# Side-chain chemistry of a minibinder against tRNA pseudouridine synthase A

A surface made largely of loops and rich in lysine and arginine is hard to bind: its charges are already well solvated, and it offers few hydrophobic footholds. Such a site on tRNA pseudouridine synthase A from Aquificota was the target of a 93-residue helical minibinder. All structures and binding changes were computed, not measured in the laboratory.

Target sequence: MDKRYNYKLTIAYIGTNYHGWQKQKNAITIQEIIENLLIDLFKEKITLIGAGRTDAGVHALGQVANFKTNIYKEPKLLYKYLNAKLPRDISILKVEEVDINFNARFSAKGKTYIYKIYTKPNPFLYGLAWYIDKPLDIKKMVDGLNLLKNYKDFTSLAKKENYLRKEIDLREVYLHYDGEIITITITASHFLRNLVRRIVGHIVKIGTKELTIEEFKEIIKAKDPSKGRFIAPACGLYLKEIYY

Starting binder: SQVEKLYILLSRLKKVVESQLKRTDDPFQKEKLEEILEIIDWMKSKLKGQDKEITKEVKNQFKDRFNDIFDLLDMLDDKAEIERELNKAVKAL

Predicted structure:
């Protein structure tokens, strides 16, 4: 039966206690928690389609999802209902009624991730950024990030899979340091599995002088997932924004 | 033409997925198979707007949709028949 309404949700979450976005057997996920509340509200089978499949422990500032239904609910009512019932580490930031053909995954034209790192003890960042108890050479980390702009094939920095769309257009790659938190920002048309966390893992090895720029270059050129072994922890990664 | 070949292969893939859905009782497995069918239907709908060849943009969208189907297959107890038919459609791309 054709659905009459389509709702777009903008969602923020702390991923620490969840096994990622994507519903799985025998695991607590963001998608399932929200779906179950929607099913309870609408008394209807609801499929929630997320734009990005964040891994276990990964956070989001601006995940986007959509679902279709035969029952109209005012977006303000839906916003209030969901936020009243969701766990404190998951929040709906916005609810919009959208065109019936909108699909949060298929309509997406790009994504931005950010990765947060800190080097001075701060308990208010615990589980929300990657603590590195070592000096980091920021200038060399920026050099490593700039190196990425010369390449399109990042299969060395991705989980081994049969990627049909291997070449990545990196639209934005930069580092900002405010004196306390290092924030790496990466915007692209699409992302290979683990790409951002493996990029950051190697950038940190460059920052600690355990990996040279030339060694990183050779890793990328190898086009071999077994070469890009360093992976940053999930707790520093945030899905920031989905572009339409 | 590429468009005709893809439409035929996607239609065959759809029939294989529908057959497996009918003989599947597990609600989680059924949900994943239904998600695969929605992706296939979306792709077939996209072909109706194409002439003899798909554009580079549609080709990239199809690569992404095929990857989505592979991810869903990894959640199934039995993916063998669907994966074989999927690979034929991928080769036509």

Each trial modified the current lead, initially the starting binder. Edited residues belong to the binder, and their contact partners to the target.

## Helix 2 and the neighbouring face of helix 3

Trial 1 made Phe28Tyr + Glu31Arg + Arg65Ala + Leu86Arg. Phe28 had rested on target Lys23, Gln24 and Lys25, while Glu31 paired with Lys23 near target Glu35. Arg65 had touched Phe106, and Leu86 had no stable partner. Computed binding went up, and this became the current lead.

Tyr28 kept the packing and added a hydrogen bond to target Glu32. Arg31, although near Lys23, formed a salt bridge with target Glu35 and a hydrogen bond to the Leu48 backbone. Ala65 still touched Phe106, and Arg86 grazed Leu164. The new polar bonds plausibly helped, though no edit was isolated.

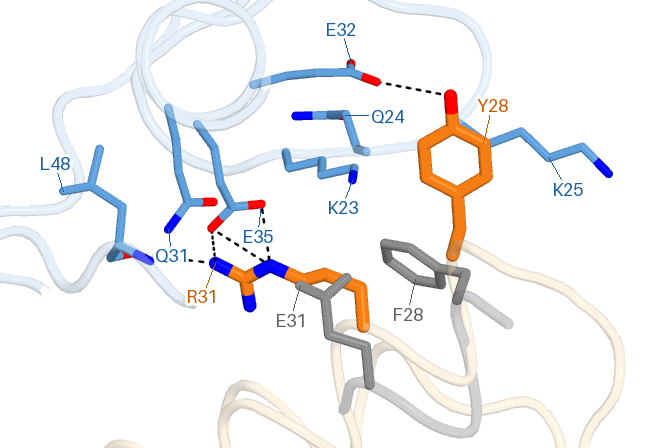
Glu31Arg and Phe28Tyr (old side chains gray, new orange) with target Lys23, Glu32, Glu35 and Leu48 (blue). In every panel, a dashed line is a polar contact in that particular model; the text counts only contacts that most of the models share.

Trial 2, Asp64Leu + Met75Asp, replaced an aspartate that touched Phe106 and paired with Arg165, and a methionine lying against Gln22. Computed binding was essentially unchanged, and the current lead stayed. Leu64 packed against Phe106, Arg165 and His190, whereas Asp75 found no lasting partner. Added packing may have offset the lost contacts.

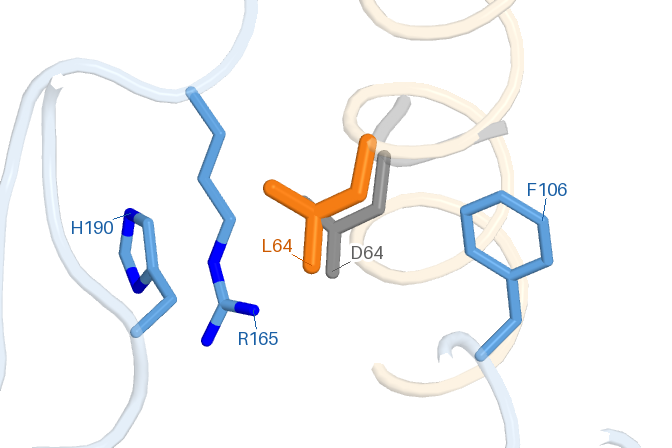
Asp64Leu with target Phe106, Arg165 and His190.

In trial 3, Tyr28Thr + Ser45Asp changed the ring on the target's Lys23 loop and a serine hydrogen-bonded to Asn101. The variant was a poorer predicted binder. Thr28 reached neither Lys23 nor Glu32, and Asp45 only brushed Asn101. Threonine was probably too short, though either edit could have been responsible.

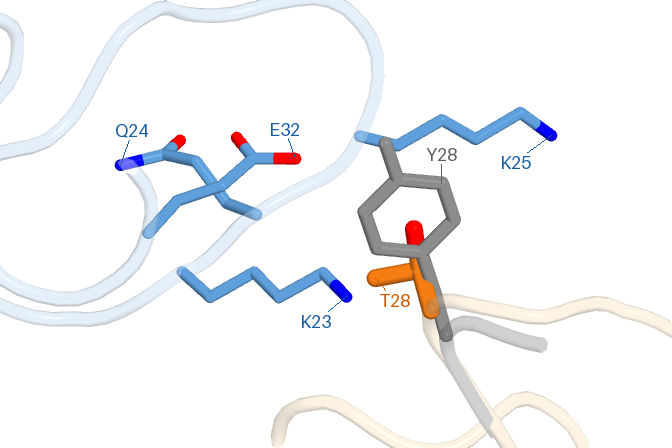
Tyr28Thr with target Lys23, Gln24, Lys25 and Glu32.

Trial 4 combined Tyr28Leu + Glu35Ala + Glu57Asp + Asn60Gln. Alongside the loop contacts of Tyr28, binder Glu35 had engaged Gln22, Ile49, Arg53 and Arg105, Glu57 had paired with Lys109, and Asn60 had touched Arg165. Computed binding fell sharply. Leu28 lost Lys23 and Glu32, Ala35 and Asp57 had no persistent contacts, and Gln60 scarcely reached Arg165. Losing salt bridges to so basic a surface likely contributed.

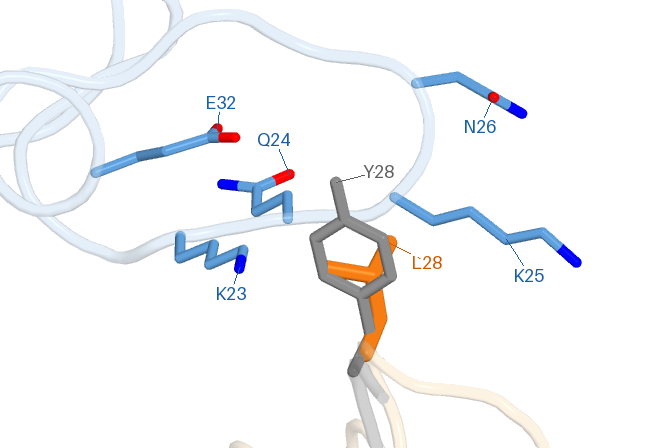
Tyr28Leu beside target Lys23, Gln24, Lys25 and Glu32.

Trial 5 introduced Arg31Glu + Lys59Tyr + Lys63Leu + Asp68Glu. Arg31 had bonded to target Glu35 and Leu48, Lys59 had been free, Lys63 had lain on Leu164 and Arg165, and Asp68 had bridged Arg53 and Arg105. Computed binding went down. Glu31 paired instead with Lys23 and Lys45, while the other edited positions kept their contact patterns. Binder Glu35 lost both its arginine partners, perhaps through competition from the longer Glu68.

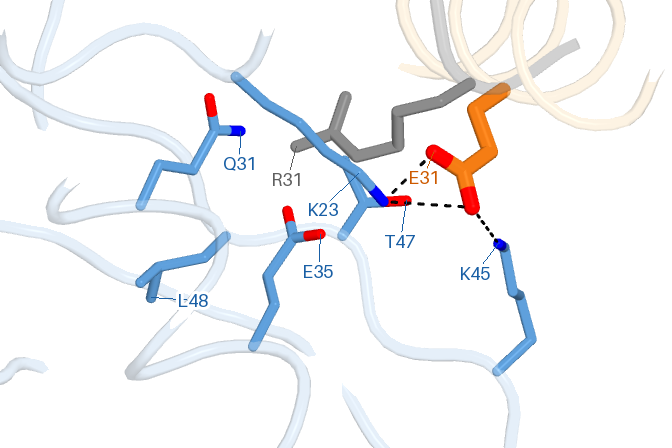
Arg31Glu with target Lys23, Glu35, Lys45 and Leu48.

Trial 6, Tyr28Ile + Arg31Asp + Asn60Asp + Lys63Leu, altered the partners of target Glu32 and Glu35 and two residues resting on Arg165. A poorer predicted binder resulted. Ile28 and Leu63 preserved their packing, Asp31 paired with Lys23 and Lys45, and Asp60 paired with Arg165. These salt bridges apparently could not compensate for losing the Glu32 and Leu48 hydrogen bonds and placing an acid beside target Glu35.

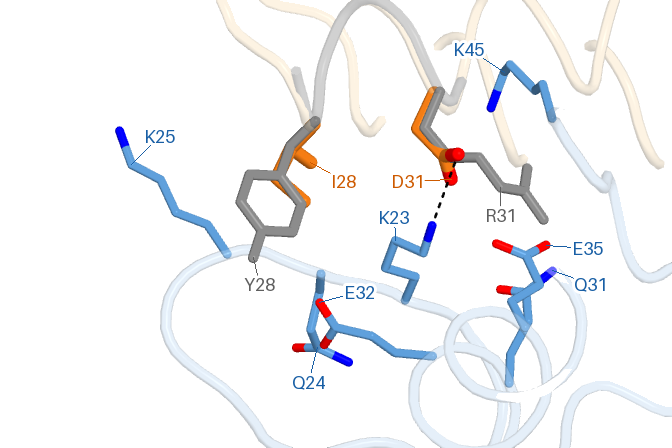
Arg31Asp and Tyr28Ile with target Lys23, Glu32, Glu35 and Lys45.

## Around target Phe106 and Leu164

Trial 7 tested Trp42Tyr + Gln61Phe. Trp42 had packed against Asn103 and Phe106 and hydrogen-bonded to the Asn101 backbone, and Gln61 had bonded to the Phe106 backbone. Computed binding declined. Tyr42 retained the same partners, but Phe61 offered only packing, and binder Ser45 lost its bond to Asn101. An extra ring seemed a poor exchange for those hydrogen bonds.

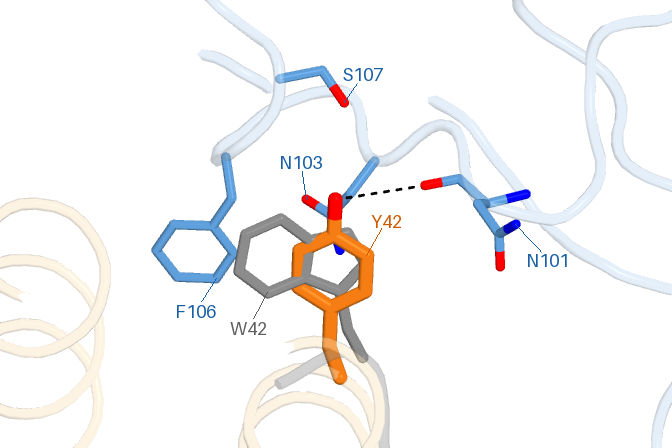
Trp42Tyr with target Asn101, Asn103 and Phe106.

In trial 8, Trp42Leu + Ala65Tyr changed two residues that both touched Phe106. This was a much poorer predicted binder. Both replacements still met Phe106, but Leu42 lost Asn101 and Asn103. Leucine lacks the indole's breadth and hydrogen-bond donor, and the bulk of Tyr65 may have shifted the binder.

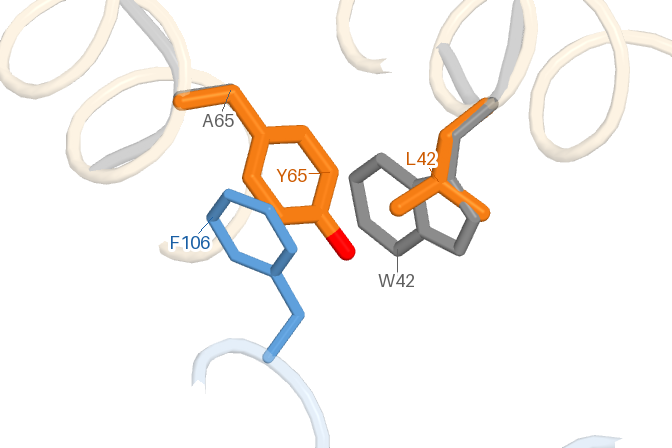
Trp42Leu and Ala65Tyr at target Phe106, with the old binder overlaid on the new pose.

Trial 9, Glu34Tyr + Lys63Phe, replaced a glutamate paired with Lys45 and a lysine lying along Leu164 and Arg165. Computed binding dropped. Tyr34 touched Lys45 without a salt bridge, and Phe63 kept only Leu164. Rigid rings probably suited these flexible, charged partners less well.

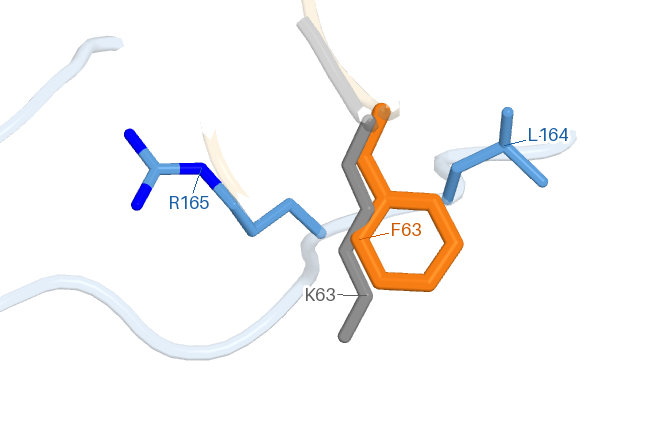
Lys63Phe with target Leu164 and Arg165.

Trial 10 made Glu34Asp + Glu38Trp + Trp42Ile + Asn67Gly. Glu34 had engaged Lys45; Glu38, Ile49 and Lys68; Trp42, the Phe106 patch; and Asn67, Leu164 and its backbone. Computed binding went down steeply. Asp34 kept its salt bridge and Trp38 lay on Thr47 and Ile49, but Ile42 and Gly67 lost their bonds to the target backbone. Those losses may have mattered, as may glycine's tendency to destabilize helices.

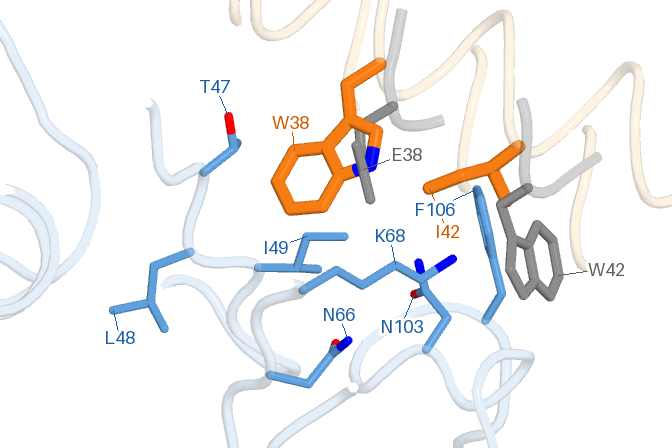
Glu38Trp and Trp42Ile with target Thr47, Ile49, Lys68, Asn103 and Phe106.

## Target Arg53, Arg105 and their surroundings

Trial 11, Tyr28Asn + Asp68Glu, edited the ring on the Lys23 loop and the acid bridging Arg53 and Arg105. The design was a poorer predicted binder. Asn28 touched only Lys25. Glu68 held both arginines, but binder Glu35 lost them, as in trial 5. Reduced loop coverage and a disturbed charge network were both plausible causes.

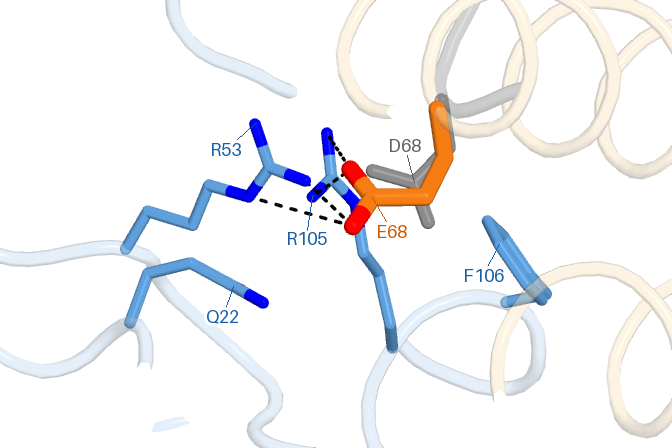
Asp68Glu with target Gln22, Arg53, Arg105 and Phe106.

Trial 12 combined Glu35Leu + Asp68Trp + Asp71Tyr + Arg86Phe. Binder Glu35 and Asp68 had shared Arg53 and Arg105, Asp71 had paired with Arg193, and Arg86 had skimmed Leu164. Computed binding fell far below that of the current lead. Leu35 touched Thr47, Trp68 and Tyr71 both leaned on Arg53, and Phe86 had no regular partner. Packing apparently could not replace charge pairing with the arginines.

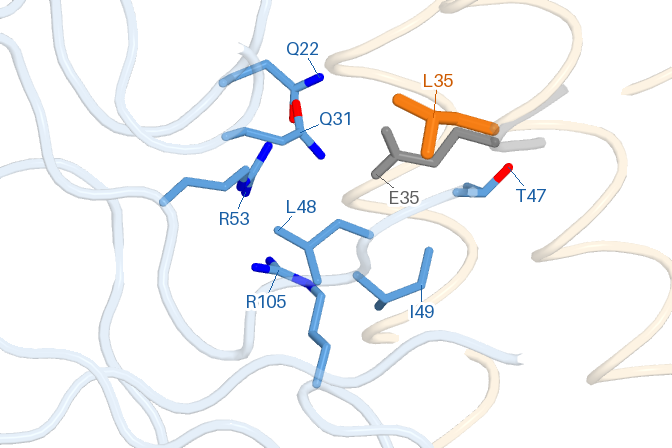
Binder Glu35Leu with target Gln22, Thr47, Arg53 and Arg105.

In trial 13, Ile39Asp + Lys79Arg changed an isoleucine against Phe106 and a loop lysine with no stable target contact. Computed binding went up, and this became the current lead. Asp39 still touched Phe106 and Arg79 remained free, so the contacts did not explain the gain. Attraction between Asp39 and nearby target Arg105 was one possibility.

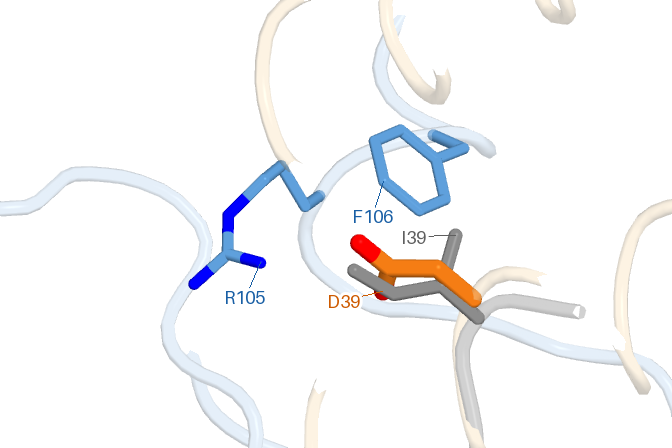
Ile39Asp with target Arg105 and Phe106.

Trial 14, Trp42Tyr + Asp68Glu, replaced the indole bonded to Asn101 and the aspartate between Arg53 and Arg105. It gave a far poorer predicted binder. Glu68 kept its partners and binder Asp39 gained a salt bridge to Arg105, but neither Tyr42 nor binder Ser45 bonded to Asn101. Even conservative edits seemed to upset the fit here.

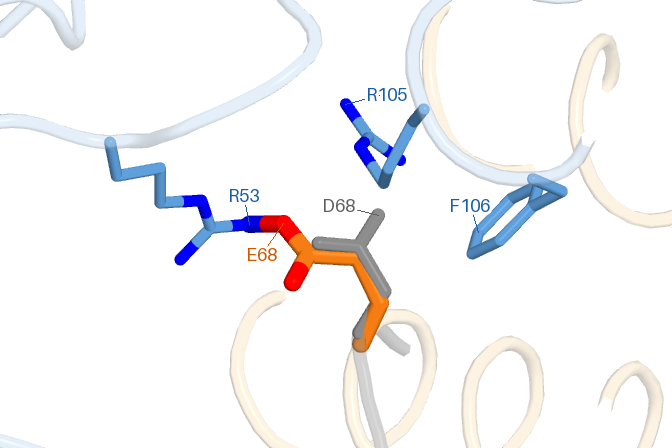
Asp68Glu beside target Arg53, Arg105 and Phe106.

Trial 15 introduced Arg31Asp + Ala65Tyr, where the arginine had engaged target Glu35 and Leu48 and the alanine had touched Phe106. Computed binding dropped sharply. Asp31 paired with Lys23 but sat near the like charge of target Glu35. Tyr65 met Phe106, while binder Trp42 and Ser45 lost their bonds to Asn101. Repulsion and crowding may both have contributed.

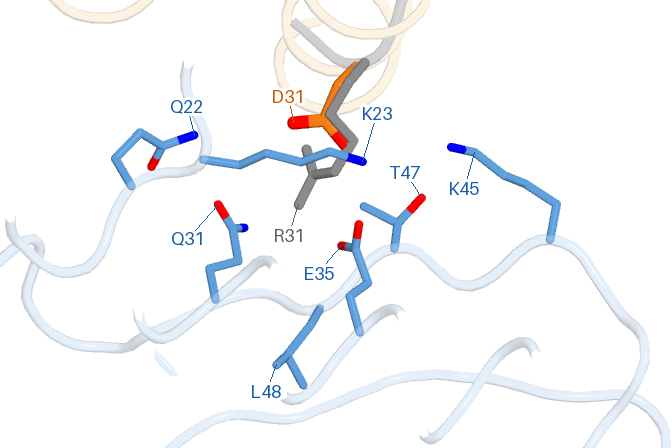
Arg31Asp with target Lys23, Glu35 and Leu48.

Trial 16 made Arg31Gln + Glu35Asp + Gln61Leu + Val90Thr. Arg31 and Gln61 had bonded to the target backbone, binder Glu35 had bridged Arg53 and Arg105, and Val90 had touched Leu164. The variant was a much poorer predicted binder. It could not be placed reliably on the target, so its contacts were unknown. Disturbing several polar anchors at once was a possible cause.

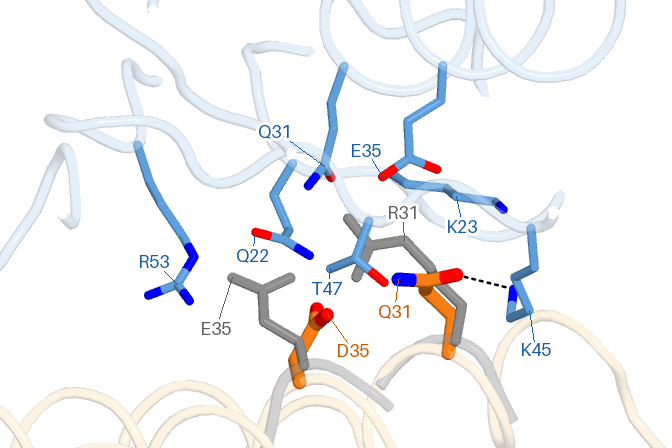
Binder Arg31Gln and Glu35Asp with target Gln22, Lys23, Glu35 and Arg53.

## The whole interface

The best design came from trial 13 and carried Phe28Tyr + Glu31Arg + Ile39Asp + Arg65Ala + Lys79Arg + Leu86Arg. It was a far better predicted binder than the start, with a confidently modelled interface.

Final binder: SQVEKLYILLSRLKKVVESQLKRTDDPYQKRKLEEILEDIDWMKSKLKGQDKEITKEVKNQFKDAFNDIFDLLDMLDDRAEIERERNKAVKAL

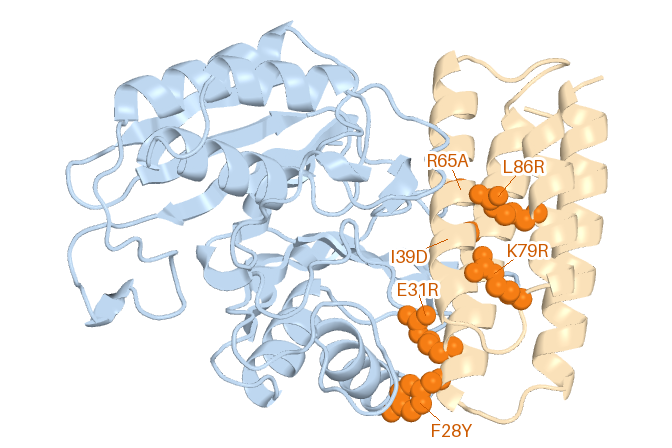
The final complex, with the target pale blue, the binder pale orange and side chains that differ from the start as orange spheres.

Because edits always came in groups, preferences at single positions remained inferences. On binder helix 2, the predictions favored tyrosine at 28 to cover the target's Lys23 loop and reach Glu32, arginine at 31 for target Glu35 and Leu48, and tryptophan at 42 for target Asn101, Asn103 and Phe106. Opposite target Arg53 and Arg105, they favored acids of particular lengths, glutamate at 35 and aspartate at 68, with aspartate accepted at 39. On helix 3, they favored a small residue at 65 and amides at 61 and 67 that bond to the target backbone.

The predictions disfavored smaller residues at binder positions 28 and 42, bulk at 65, and hydrophobic replacements for the acids facing target Arg53 and Arg105. They also disfavored an acid at 31, where a neighbouring target glutamate appeared to matter more than the site's overall positive charge.